The target is a bacterial DUF1902 domain-containing protein: MPARKTIHVKAIWDDEAKVWVAESDDVPGLITEANAWDRLMEKLRVLIPELLEANEILKQAGLPKQF

The starting antibody Fv, numbered sequentially along each chain, is: VH: QVQLQESGPGLVKPSETLSLTCTVSGGSVSSDDYYWGWIRQPPGKGLEWIGSIYSSGRTNYNPSLKSRVTISVDTSKNQFSLKMNSMTAADTAVYYCARGQTFRSRLGAYAYLGAFGYWGQGTLVTVSS VL: QSALTQPPSVSGAPGQRVAISCTGSSANIGAGRLVHWYQQLPRTAPKLLIYGNNKRASGVPDRFSGSQSGTSASLVITGLQPEDEADYFCQSYDSSLGATVFGTGTKVTVL

Co-folded model of the target and the binder:
Amino acid sequence: MPARKTIHVKAIWDDEAKVWVAESDDVPGLITEANAWDRLMEKLRVLIPELLEANEILKQAGLPKQF
Amino acid sequence: QVQLQESGPGLVKPSETLSLTCTVSGGSVSSDDYYWGWIRQPPGKGLEWIGSIYSSGRTNYNPSLKSRVTISVDTSKNQFSLKMNSMTAADTAVYYCARGQTFRSRLGAYAYLGAFGYWGQGTLVTVSS
Amino acid sequence: QSALTQPPSVSGAPGQRVAISCTGSSANIGAGRLVHWYQQLPRTAPKLLIYGNNKRASGVPDRFSGSQSGTSASLVITGLQPEDEADYFCQSYDSSLGATVFGTGTKVTVL
């Protein structure tokens, strides 16, 4: 990962469902939710690196990662 | 393995409410790892996503249908359901229930990929006077 | 006015290569949203073929492959077989609609 690559995550509170919903245009496949901000941050910290690896965001990987 | 089966009436009169149920076997409808959807297909036409429901109970609906759609879960019966109000002839379609594909991290967190990996066989609903 | 447009039909002889395009916009595929592909054999439910742009679902032969570039995606079938005659649909998420969207569908005919 180039150090200059910024990853933007949008988090919105869904008041009807009482959850935070997170998604990102920079991390393909990232849609997740959690009932507390701290839990959402923990999920994001785990999911983002693995999704980027699986999606070959490093432009040259080429081969699909086994899920 | 997980299997899904739609059930409900095959004929609905105009202006009435459609009520369909999807029975899940070989898995749990309340699992935090999955999400569930309804998709329809008018005869001879393409697929239209109706909506999805997640383990939290959060729903997301097709904006064109949102005003008349409700998706819910009955954990005691291992089922999820679709209600669609104010049916018209344009709503005649095969209705499918489906389980959403997830990405599981090595540490057990899940993301909702948006794909549907398991589908029921579909049930035709005709709206006719 | 579908958010994802596919050619209505493509055809090929057995053994040939066919490609199916899925043209989106900056609100879906161009926003980095994943593309998934389904095969629908006559009178059956759709079956997931490709998910996450290029990953084959379990049991899908390696003659099926997917790719994404810019605002578009492509499903390629090499070594076309008679059993590949079916309808094919792409799917993505549209950020402006806040919704899952399916492509218009492509009928593949094996000559």
């Amino acid at each position: 990962m180039p150090a200059r690559k910024t990853i933007h995550v949008k988090a919105i509170w869904d008041d009807e469902a009482k959850v935070w919903v997170a998604e990102s245009d920079d991390v393909p496949g990232l849609i997740t939710e959690a009932n507390a901000w701290d839990r959402l941050m923990e999920k994001l910290r785990v999911l983002i690196p693995e999704l980027l690896e699986a999606n070959e965001i490093l432009k040259q990987a080429g081969l699909p990662k086994q899920f | 393995q997980v299997q899904l089966q739609e059930s409900g009436p095959g004929l609905v009169k105009p202006s009435e409410t459609l009520s369909l149920t999807c029975t899940v076997s070989g898995g749990s409808v309340s699992s935090d790892d999955y999400y569930w959807g309804w998709i329809r297909q008018p005869p001879g036409k393409g697929l239209e996503w109706i909506g999805s429901i997640y383990s939290s109970g959060r729903t997301n609906y097709n904006p064109s249908l949102k005003s008349r759609v409700t998706i819910s879960v009955d954990t005691s019966k291992n089922q999820f359901s679709l209600k669609m109000n104010s049916m018209t002839a344009a709503d005649t379609a095969v209705y499918y229930c489906a389980r959403g594909q997830t990405f599981r991290s090595r540490l057990g967190a899940y993301a909702y990929l948006g794909a549907f990996g398991y589908w029921g066989q579909g049930t035709l609903v005709t709206v006719s006077s | 006015q579908s958010a994802l447009t596919q050619p209505p039909s493509v055809s090929g002889a057995p053994g040939q290569r066919v490609a199916i395009s899925c043209t989106g916009s900056s609100a879906n595929i161009g926003a980095g949203r994943l593309v998934h592909w389904y095969q629908q054999l006559p009178r059956t439910a759709p079956k997931l073929l490709i998910y996450g742009n290029n990953k084959r679902a379990s049991g899908v032969p390696d003659r099926f492959s997917g790719s994404q570039s810019g605002t578009s995606a492509s499903l390629v079938i090499t070594g076309l077989q008679p059993e590949d005659e079916a309808d094919y649909f792409c799917q993505s998420y549209d950020s402006s609609l806040g919704a899952t969207v399916f492509g218009t569908g492509t009928k593949v005919t094996v000559l």

Every structure and binding outcome here is a prediction from a modeled interface, not a measurement.

Heavy-chain Ser56 hydrogen-bonds to target Glu33, and light-chain Lys55 grazes target Ala54 and Asn55. Is Ser56→Asp with Lys55→Asn an upgrade over the incumbent, the best design so far? No, it is predicted to be a large downgrade. The variant cannot be placed reliably on the target. Aspartate may repel Glu33, though neither mutation is tested alone.

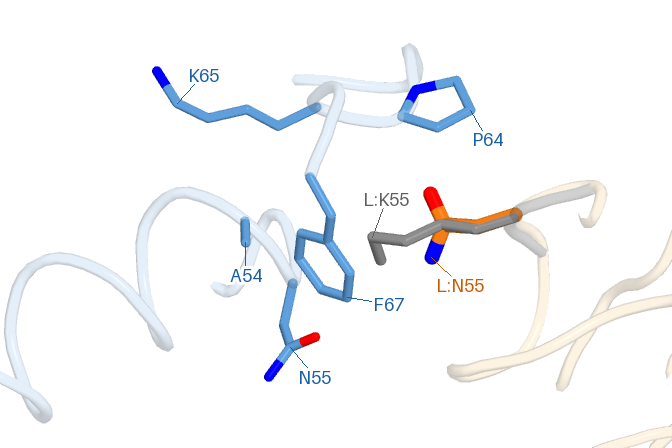
Light-chain Lys55→Asn overlaid on the earlier pose near target Ala54 and Asn55, with old side chains gray, new ones orange and target residues blue. In every panel, a dashed line is a polar contact in that particular model; a bond that most other predictions lack is treated as absent in the text.

Heavy-chain Arg106, in CDR-H3, forms salt bridges with target Glu50 and Glu53, and also meets Glu50 through packing and a backbone hydrogen bond. What consequence does Arg106→Pro have? Predicted binding becomes weaker, and the pose is uncertain. Proline has no amide hydrogen and restricts the backbone, so it may disturb the loop's hydrogen bonding or shape.

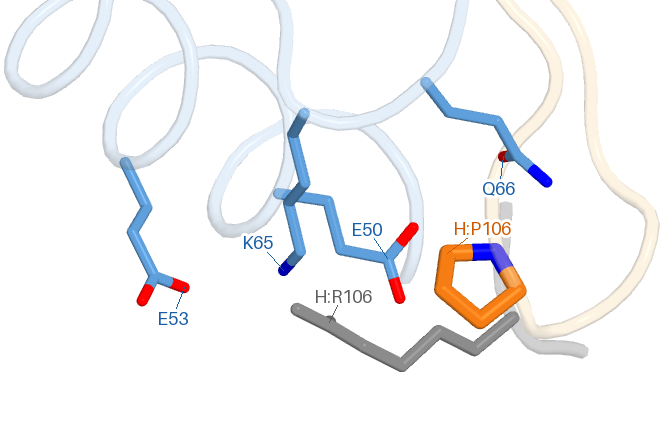
Heavy-chain Arg106→Pro near target Glu50 and Glu53.

Heavy-chain Arg58 lies against target Asp14, Ala17 and Val21 and pairs with Glu33. Heavy-chain Leu113 and light-chain Ser95 only brush target Gly29 and Asp25, respectively. Is it true that Arg58→Ser, Leu113→Ile and Ser95→Gln together would impair recognition? True, predicted recognition is severely impaired, with no dependable pose. Arg58 has the most contacts to lose, making it the likeliest cause.

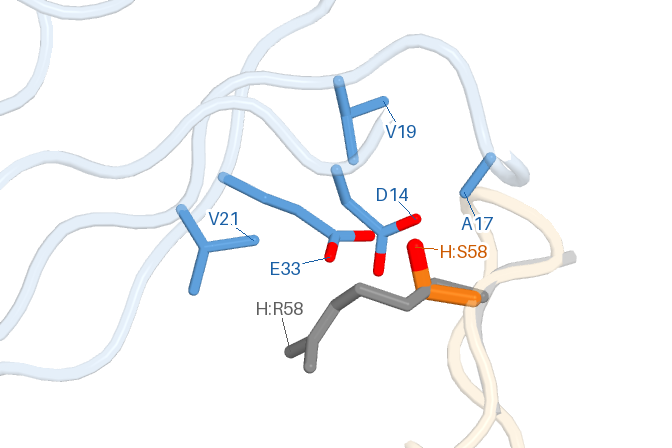
Heavy-chain Arg58→Ser overlaid on the earlier pose near target Asp14, Ala17, Val21 and Glu33.

Heavy-chain Leu107 rests on target Val46, the backbone of heavy-chain Tyr110 bonds to target Thr32, and light-chain Arg33 forms salt bridges with target Glu23 and Asp25. Do Leu107→Glu, Tyr110→Trp and Arg33→Val leave binding increased, decreased or unchanged? Decreased, by prediction, and the variant's placement is unclear. Valine cannot pair with the two acids, while the added charge and bulk in CDR-H3 may also hurt.

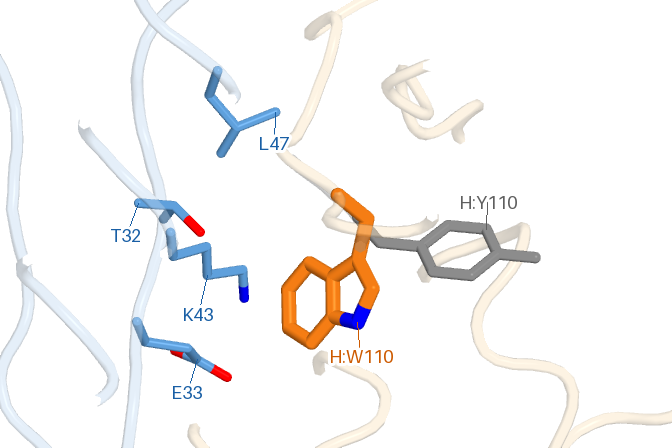
Heavy-chain Tyr110→Trp near target Thr32, Glu33, Lys43 and Leu47.

Light-chain Gly98, in CDR-L3, has no lasting contact with the target. Does binding survive Gly98→Ser intact? Yes, and it is predicted to improve, so this variant becomes the incumbent. Serine just reaches target Lys10 and Glu23. Such faint contacts explain little, but replacing flexible glycine may steady the loop.

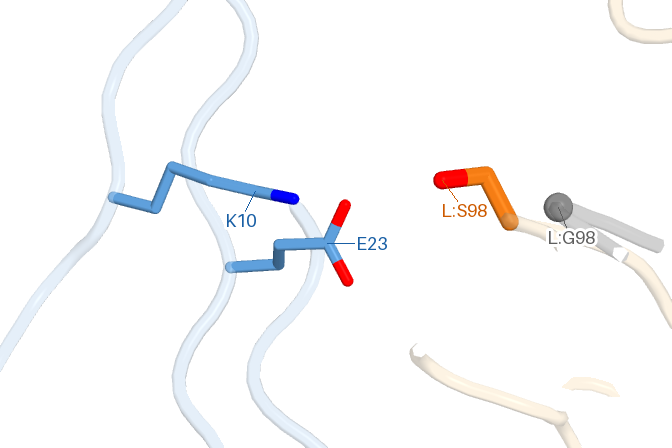
Light-chain Gly98→Ser near target Lys10 and Glu23.

Heavy-chain Ala109 nestles against target Lys43 and Leu47, while light-chain Gly32 skims target Asp25 and Pro28. How do Ala109→Thr and Gly32→Arg alter the interaction? The modeled interaction is diminished. Arginine gains a salt bridge to target Asp26, a hydrogen bond to the Asp25 backbone and packing on Pro28, but threonine keeps only the Lys43 contact. Losing a close fit against Leu47 may outweigh those gains.

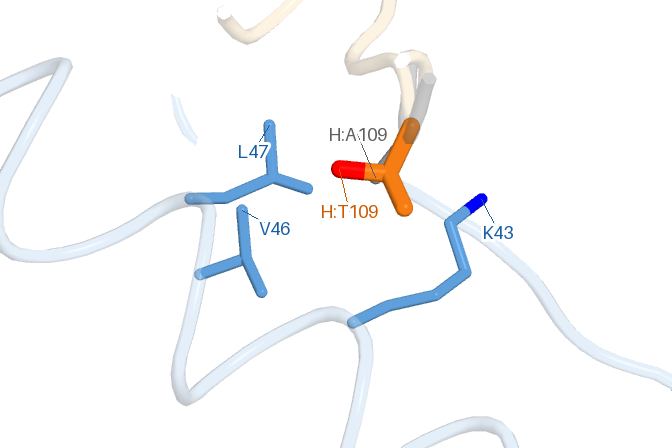
Heavy-chain Ala109→Thr near target Lys43, Val46 and Leu47.

Heavy-chain Tyr54 sits at the edge of target Glu33, and light-chain Tyr93 hydrogen-bonds to target Glu23 while covering it and Ile31. Is Tyr54→Glu with Tyr93→Ile an upgrade? No, the prediction is a steep downgrade, without a trustworthy pose. Either mutation could be responsible: glutamate brings negative charge toward Glu33, and isoleucine offers Glu23 no polar partner.

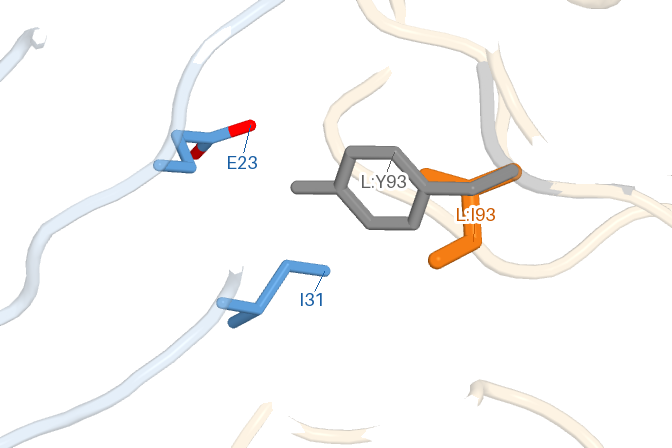
Light-chain Tyr93→Ile overlaid on the earlier pose near target Glu23 and Ile31.

Light-chain Arg33 pairs with target Glu23 and Asp25, and light-chain Tyr93 contacts Glu23 and Ile31. What follows from Arg33→Lys with Tyr93→Arg? Predicted binding becomes stronger, and both mutations join the incumbent. Lysine keeps both salt bridges, while arginine preserves the tyrosine's packing and adds a salt bridge to Glu23. Light-chain Ser95 loses a hydrogen bond to Asp25, but the extra positive charge on this acidic patch probably more than compensates.

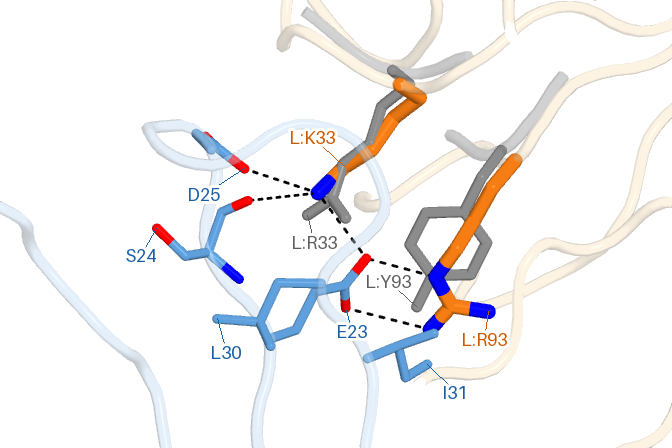
Light-chain Arg33→Lys and Tyr93→Arg near target Glu23, Asp25 and Ile31.

Light-chain Ser58, in CDR-L2, makes only glancing contact with target Phe67. Would Ser58→Glu impair recognition? No, predicted recognition stays about steady, and the incumbent remains. Glutamate finds no consistent partner, which suggests that this peripheral position contributes little.

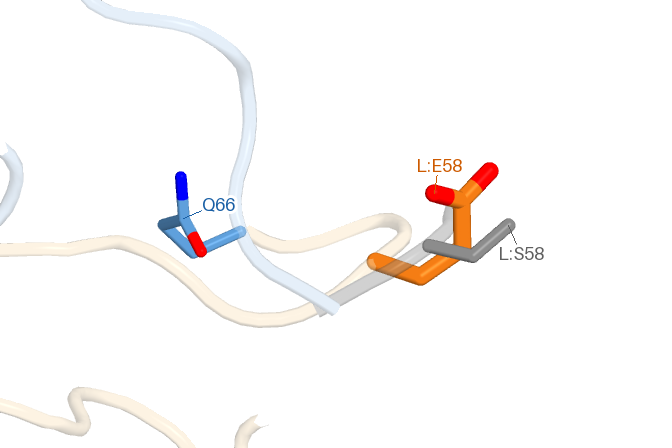
Light-chain Ser58→Glu near target Gln66.

Heavy-chain Phe103 lies across target Leu47, Glu50, Leu51 and Ala54, heavy-chain Arg106 engages Glu50, and heavy-chain Tyr110 bonds through its backbone to target Thr32. Is binding increased, decreased or unchanged by Phe103→Leu, Arg106→Pro and Tyr110→Trp? Sharply decreased, as computed, with no convincing pose. The proline was already unfavorable alone, and leucine may cover the target's helix less fully than an aromatic ring.

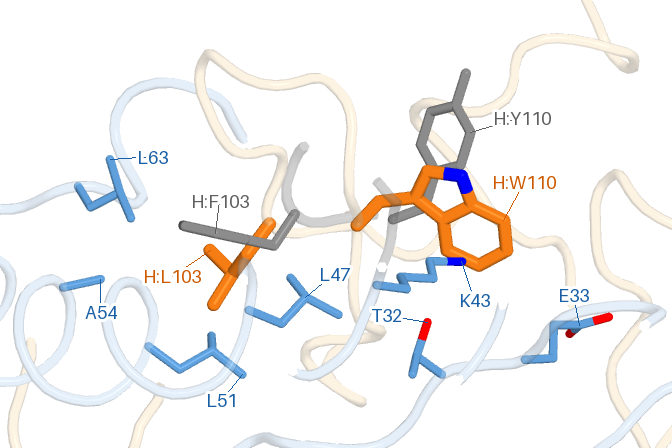
Heavy-chain Phe103→Leu and Tyr110→Trp near target Thr32, Leu47, Leu51 and Ala54.

Heavy-chain Ser56 hydrogen-bonds to target Glu33, and light-chain Arg93 pairs with target Glu23 while leaning on Ile31. Does binding come through Ser56→Val and Arg93→His intact? No, it is expected to weaken. Valine merely touches Glu33. Histidine keeps the Ile31 contact but has a hydrogen bond to Glu23 in place of the salt bridge. Although light-chain Ala31 gains packing on target Asp25, poorer partners for both glutamates probably explain the decline.

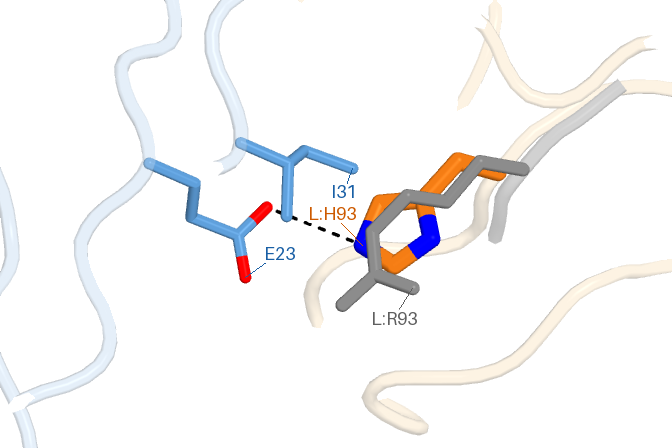
Light-chain Arg93→His near target Glu23 and Ile31.

Heavy-chain Tyr34 has no stable target contact, heavy-chain Arg106 holds target Glu50 by both backbone and side chain, and heavy-chain Leu107 rests on target Val46. How do Tyr34→Asn, Arg106→Asp and Leu107→Gly alter the interaction? The predicted interaction is enhanced, and all three are carried forward. Asn34 stays clear of the target, Gly107 only brushes Val46 and Glu50, and Asp106 keeps its backbone bond and packing despite placing like charge beside Glu50. These contacts do not explain the gain. Glycine may relax the loop, and the arginine's salt bridge appears dispensable in this combination.

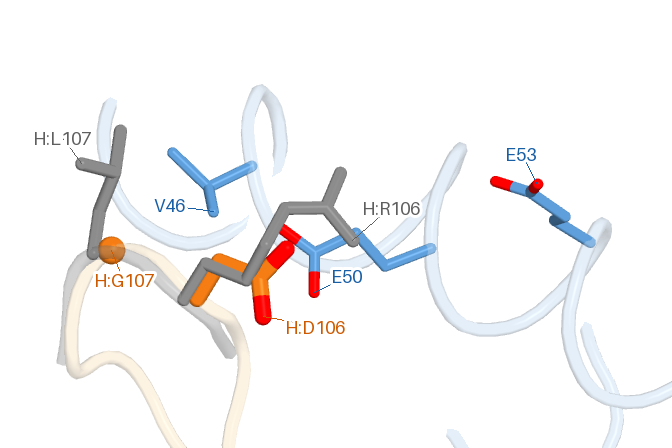
Heavy-chain Arg106→Asp and Leu107→Gly near target Val46, Glu50 and Glu53.

Heavy-chain Tyr110 bonds to target Thr32 through its backbone, and light-chain Tyr51, a framework residue, leans on target Phe67. Is Tyr110→Gly with Tyr51→Val an upgrade? Yes, it is a predicted upgrade and the new incumbent. Glycine keeps the Thr32 bond, while valine loses touch with the target. Elsewhere in the heavy chain, Asp33 gains a salt bridge to target Lys43 and Ser105 settles on Val46, though Asp106 stops packing on Glu50. Removing bulk may let the loops seat differently, but neither mutation can be credited alone.

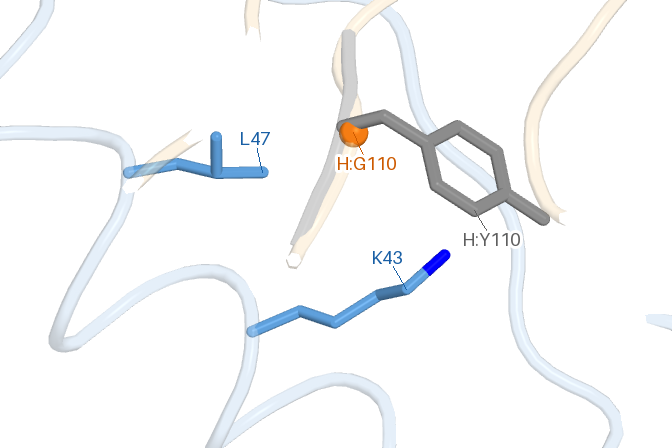
Heavy-chain Tyr110→Gly near target Lys43 and Leu47.

Heavy-chain Phe103 covers the target helix from Leu47 to Ala54, and light-chain Arg93 contacts target Glu23 and Ile31. Would Phe103→Val with Arg93→Phe impair recognition? Yes, predicted recognition suffers badly, and no reliable pose emerges. Valine is probably too short to span that patch, and phenylalanine can neither hydrogen-bond nor form a salt bridge with Glu23.

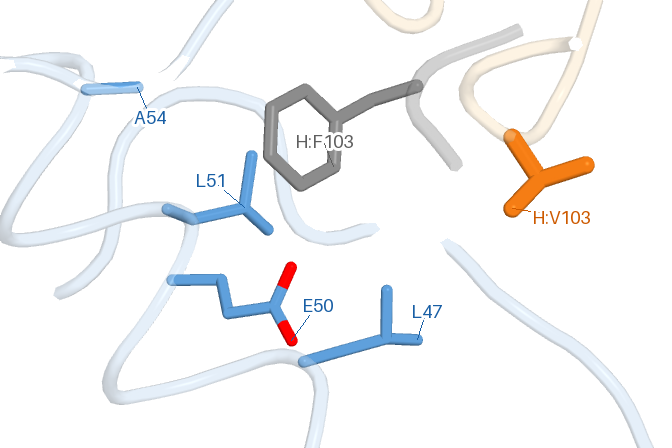
Heavy-chain Phe103→Val overlaid on the earlier pose near target Leu47, Glu50, Leu51 and Ala54.

In the heavy chain, Phe103 covers that same helix and the Asp106 backbone bonds to target Glu50. Tyr112 pairs backbone to backbone with target Ile31, lies along Ile31, Thr32 and Glu33, and hydrogen-bonds to Glu33. Do Phe103→Tyr, Asp106→Leu and Tyr112→Glu increase binding, decrease it or leave it unchanged? They greatly decrease predicted binding. Tyr103 trades target Ala54 for Phe67 and hydrogen-bonds to Glu50, while Leu106 keeps the backbone bond and packs on Glu50. Glu112 holds on to Ile31 but loses the other packing and sets its charge beside Glu33, and heavy-chain Ser56 loses a backbone bond to that glutamate. Light-chain Lys55 also shifts from target Ala54 toward Leu58 and Lys65. Repulsion and lost packing at position 112 seem the likeliest causes.

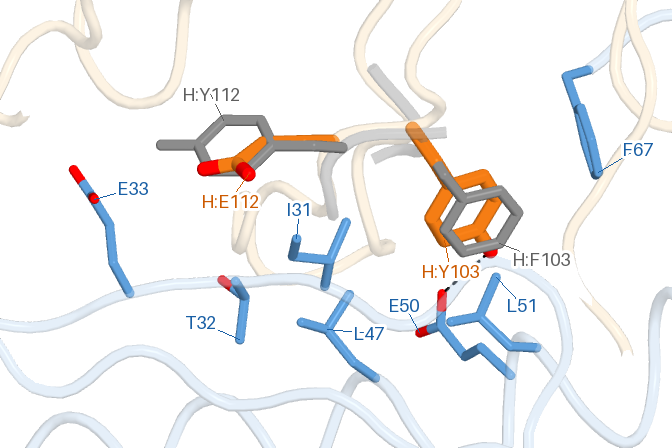
Heavy-chain Phe103→Tyr and Tyr112→Glu near target Ile31, Glu33, Leu47 and Glu50.

Heavy-chain Arg58, in CDR-H2, still spans target Asp14, Ala17 and Val21 and pairs with Glu33. Does binding survive Arg58→Ser alone? No, it weakens greatly in the prediction, and the pose becomes doubtful. This mutation is enough by itself, presumably because serine has neither the reach nor the charge.

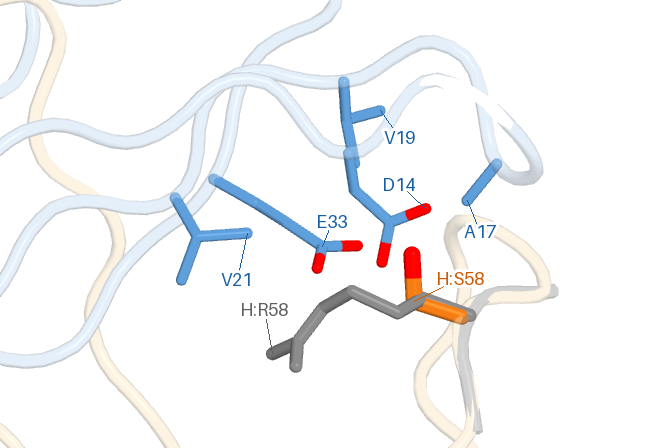
Heavy-chain Arg58→Ser overlaid on the earlier pose beside target Asp14, Ala17, Val21 and Glu33.

How does Arg58→Gln, at the same heavy-chain position facing target Asp14, Ala17, Val21 and Glu33, alter the interaction? The computed interaction is greatly diminished, again without a credible pose. A polar side chain longer than serine does not suffice, suggesting that the site needs positive charge, arginine's full length, or both.

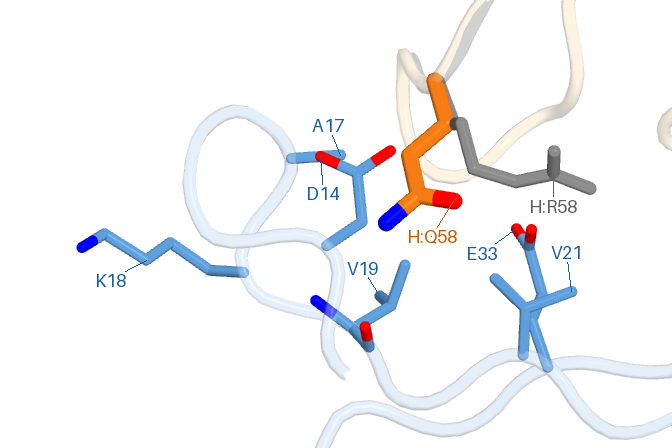
Heavy-chain Arg58→Gln overlaid on the earlier pose near target Asp14, Ala17, Val21 and Glu33.

The best design overall carries heavy-chain Tyr34→Asn, Arg106→Asp, Leu107→Gly and Tyr110→Gly, with light-chain Arg33→Lys, Tyr51→Val, Tyr93→Arg and Gly98→Ser. It has a confidently modeled interface and is predicted to bind far better than the start: VH: QVQLQESGPGLVKPSETLSLTCTVSGGSVSSDDNYWGWIRQPPGKGLEWIGSIYSSGRTNYNPSLKSRVTISVDTSKNQFSLKMNSMTAADTAVYYCARGQTFRSDGGAGAYLGAFGYWGQGTLVTVSS VL: QSALTQPPSVSGAPGQRVAISCTGSSANIGAGKLVHWYQQLPRTAPKLLIVGNNKRASGVPDRFSGSQSGTSASLVITGLQPEDEADYFCQSRDSSLSATVFGTGTKVTVL

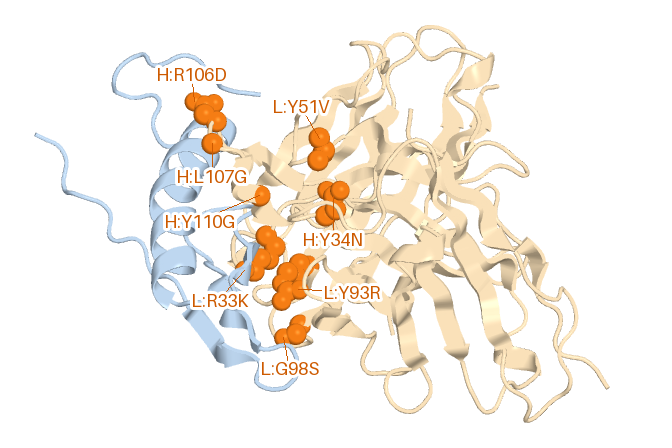
The final complex, with the target pale blue, the binder pale orange and side chains that differ from the start as orange spheres.

What does this target want from a binder? The predictions favor positive or hydrogen-bonding partners for its acidic strands. Heavy-chain Arg58 has the clearest support, joined at target Glu33 by heavy-chain Ser56 and Tyr112, while light-chain Lys33 and Arg93 serve target Glu23 and Asp25.

Along the target's helix, they favor heavy-chain Phe103 over Leu47 and Leu51, a small heavy-chain Ala109 against Leu47, and heavy-chain Asp33 opposite Lys43. CDR-H3 keeps its backbone bonds to target Ile31, Thr32 and Glu50 and accommodates glycine at 107 and 110, while light-chain 98 prefers serine to glycine.

The predictions argue against proline at heavy-chain 106 and serine or glutamine at heavy-chain 58. More tentatively, because these mutations came in groups, they disfavor acids near target Glu33, nonpolar partners for target Glu23, and smaller side chains at heavy-chain 103.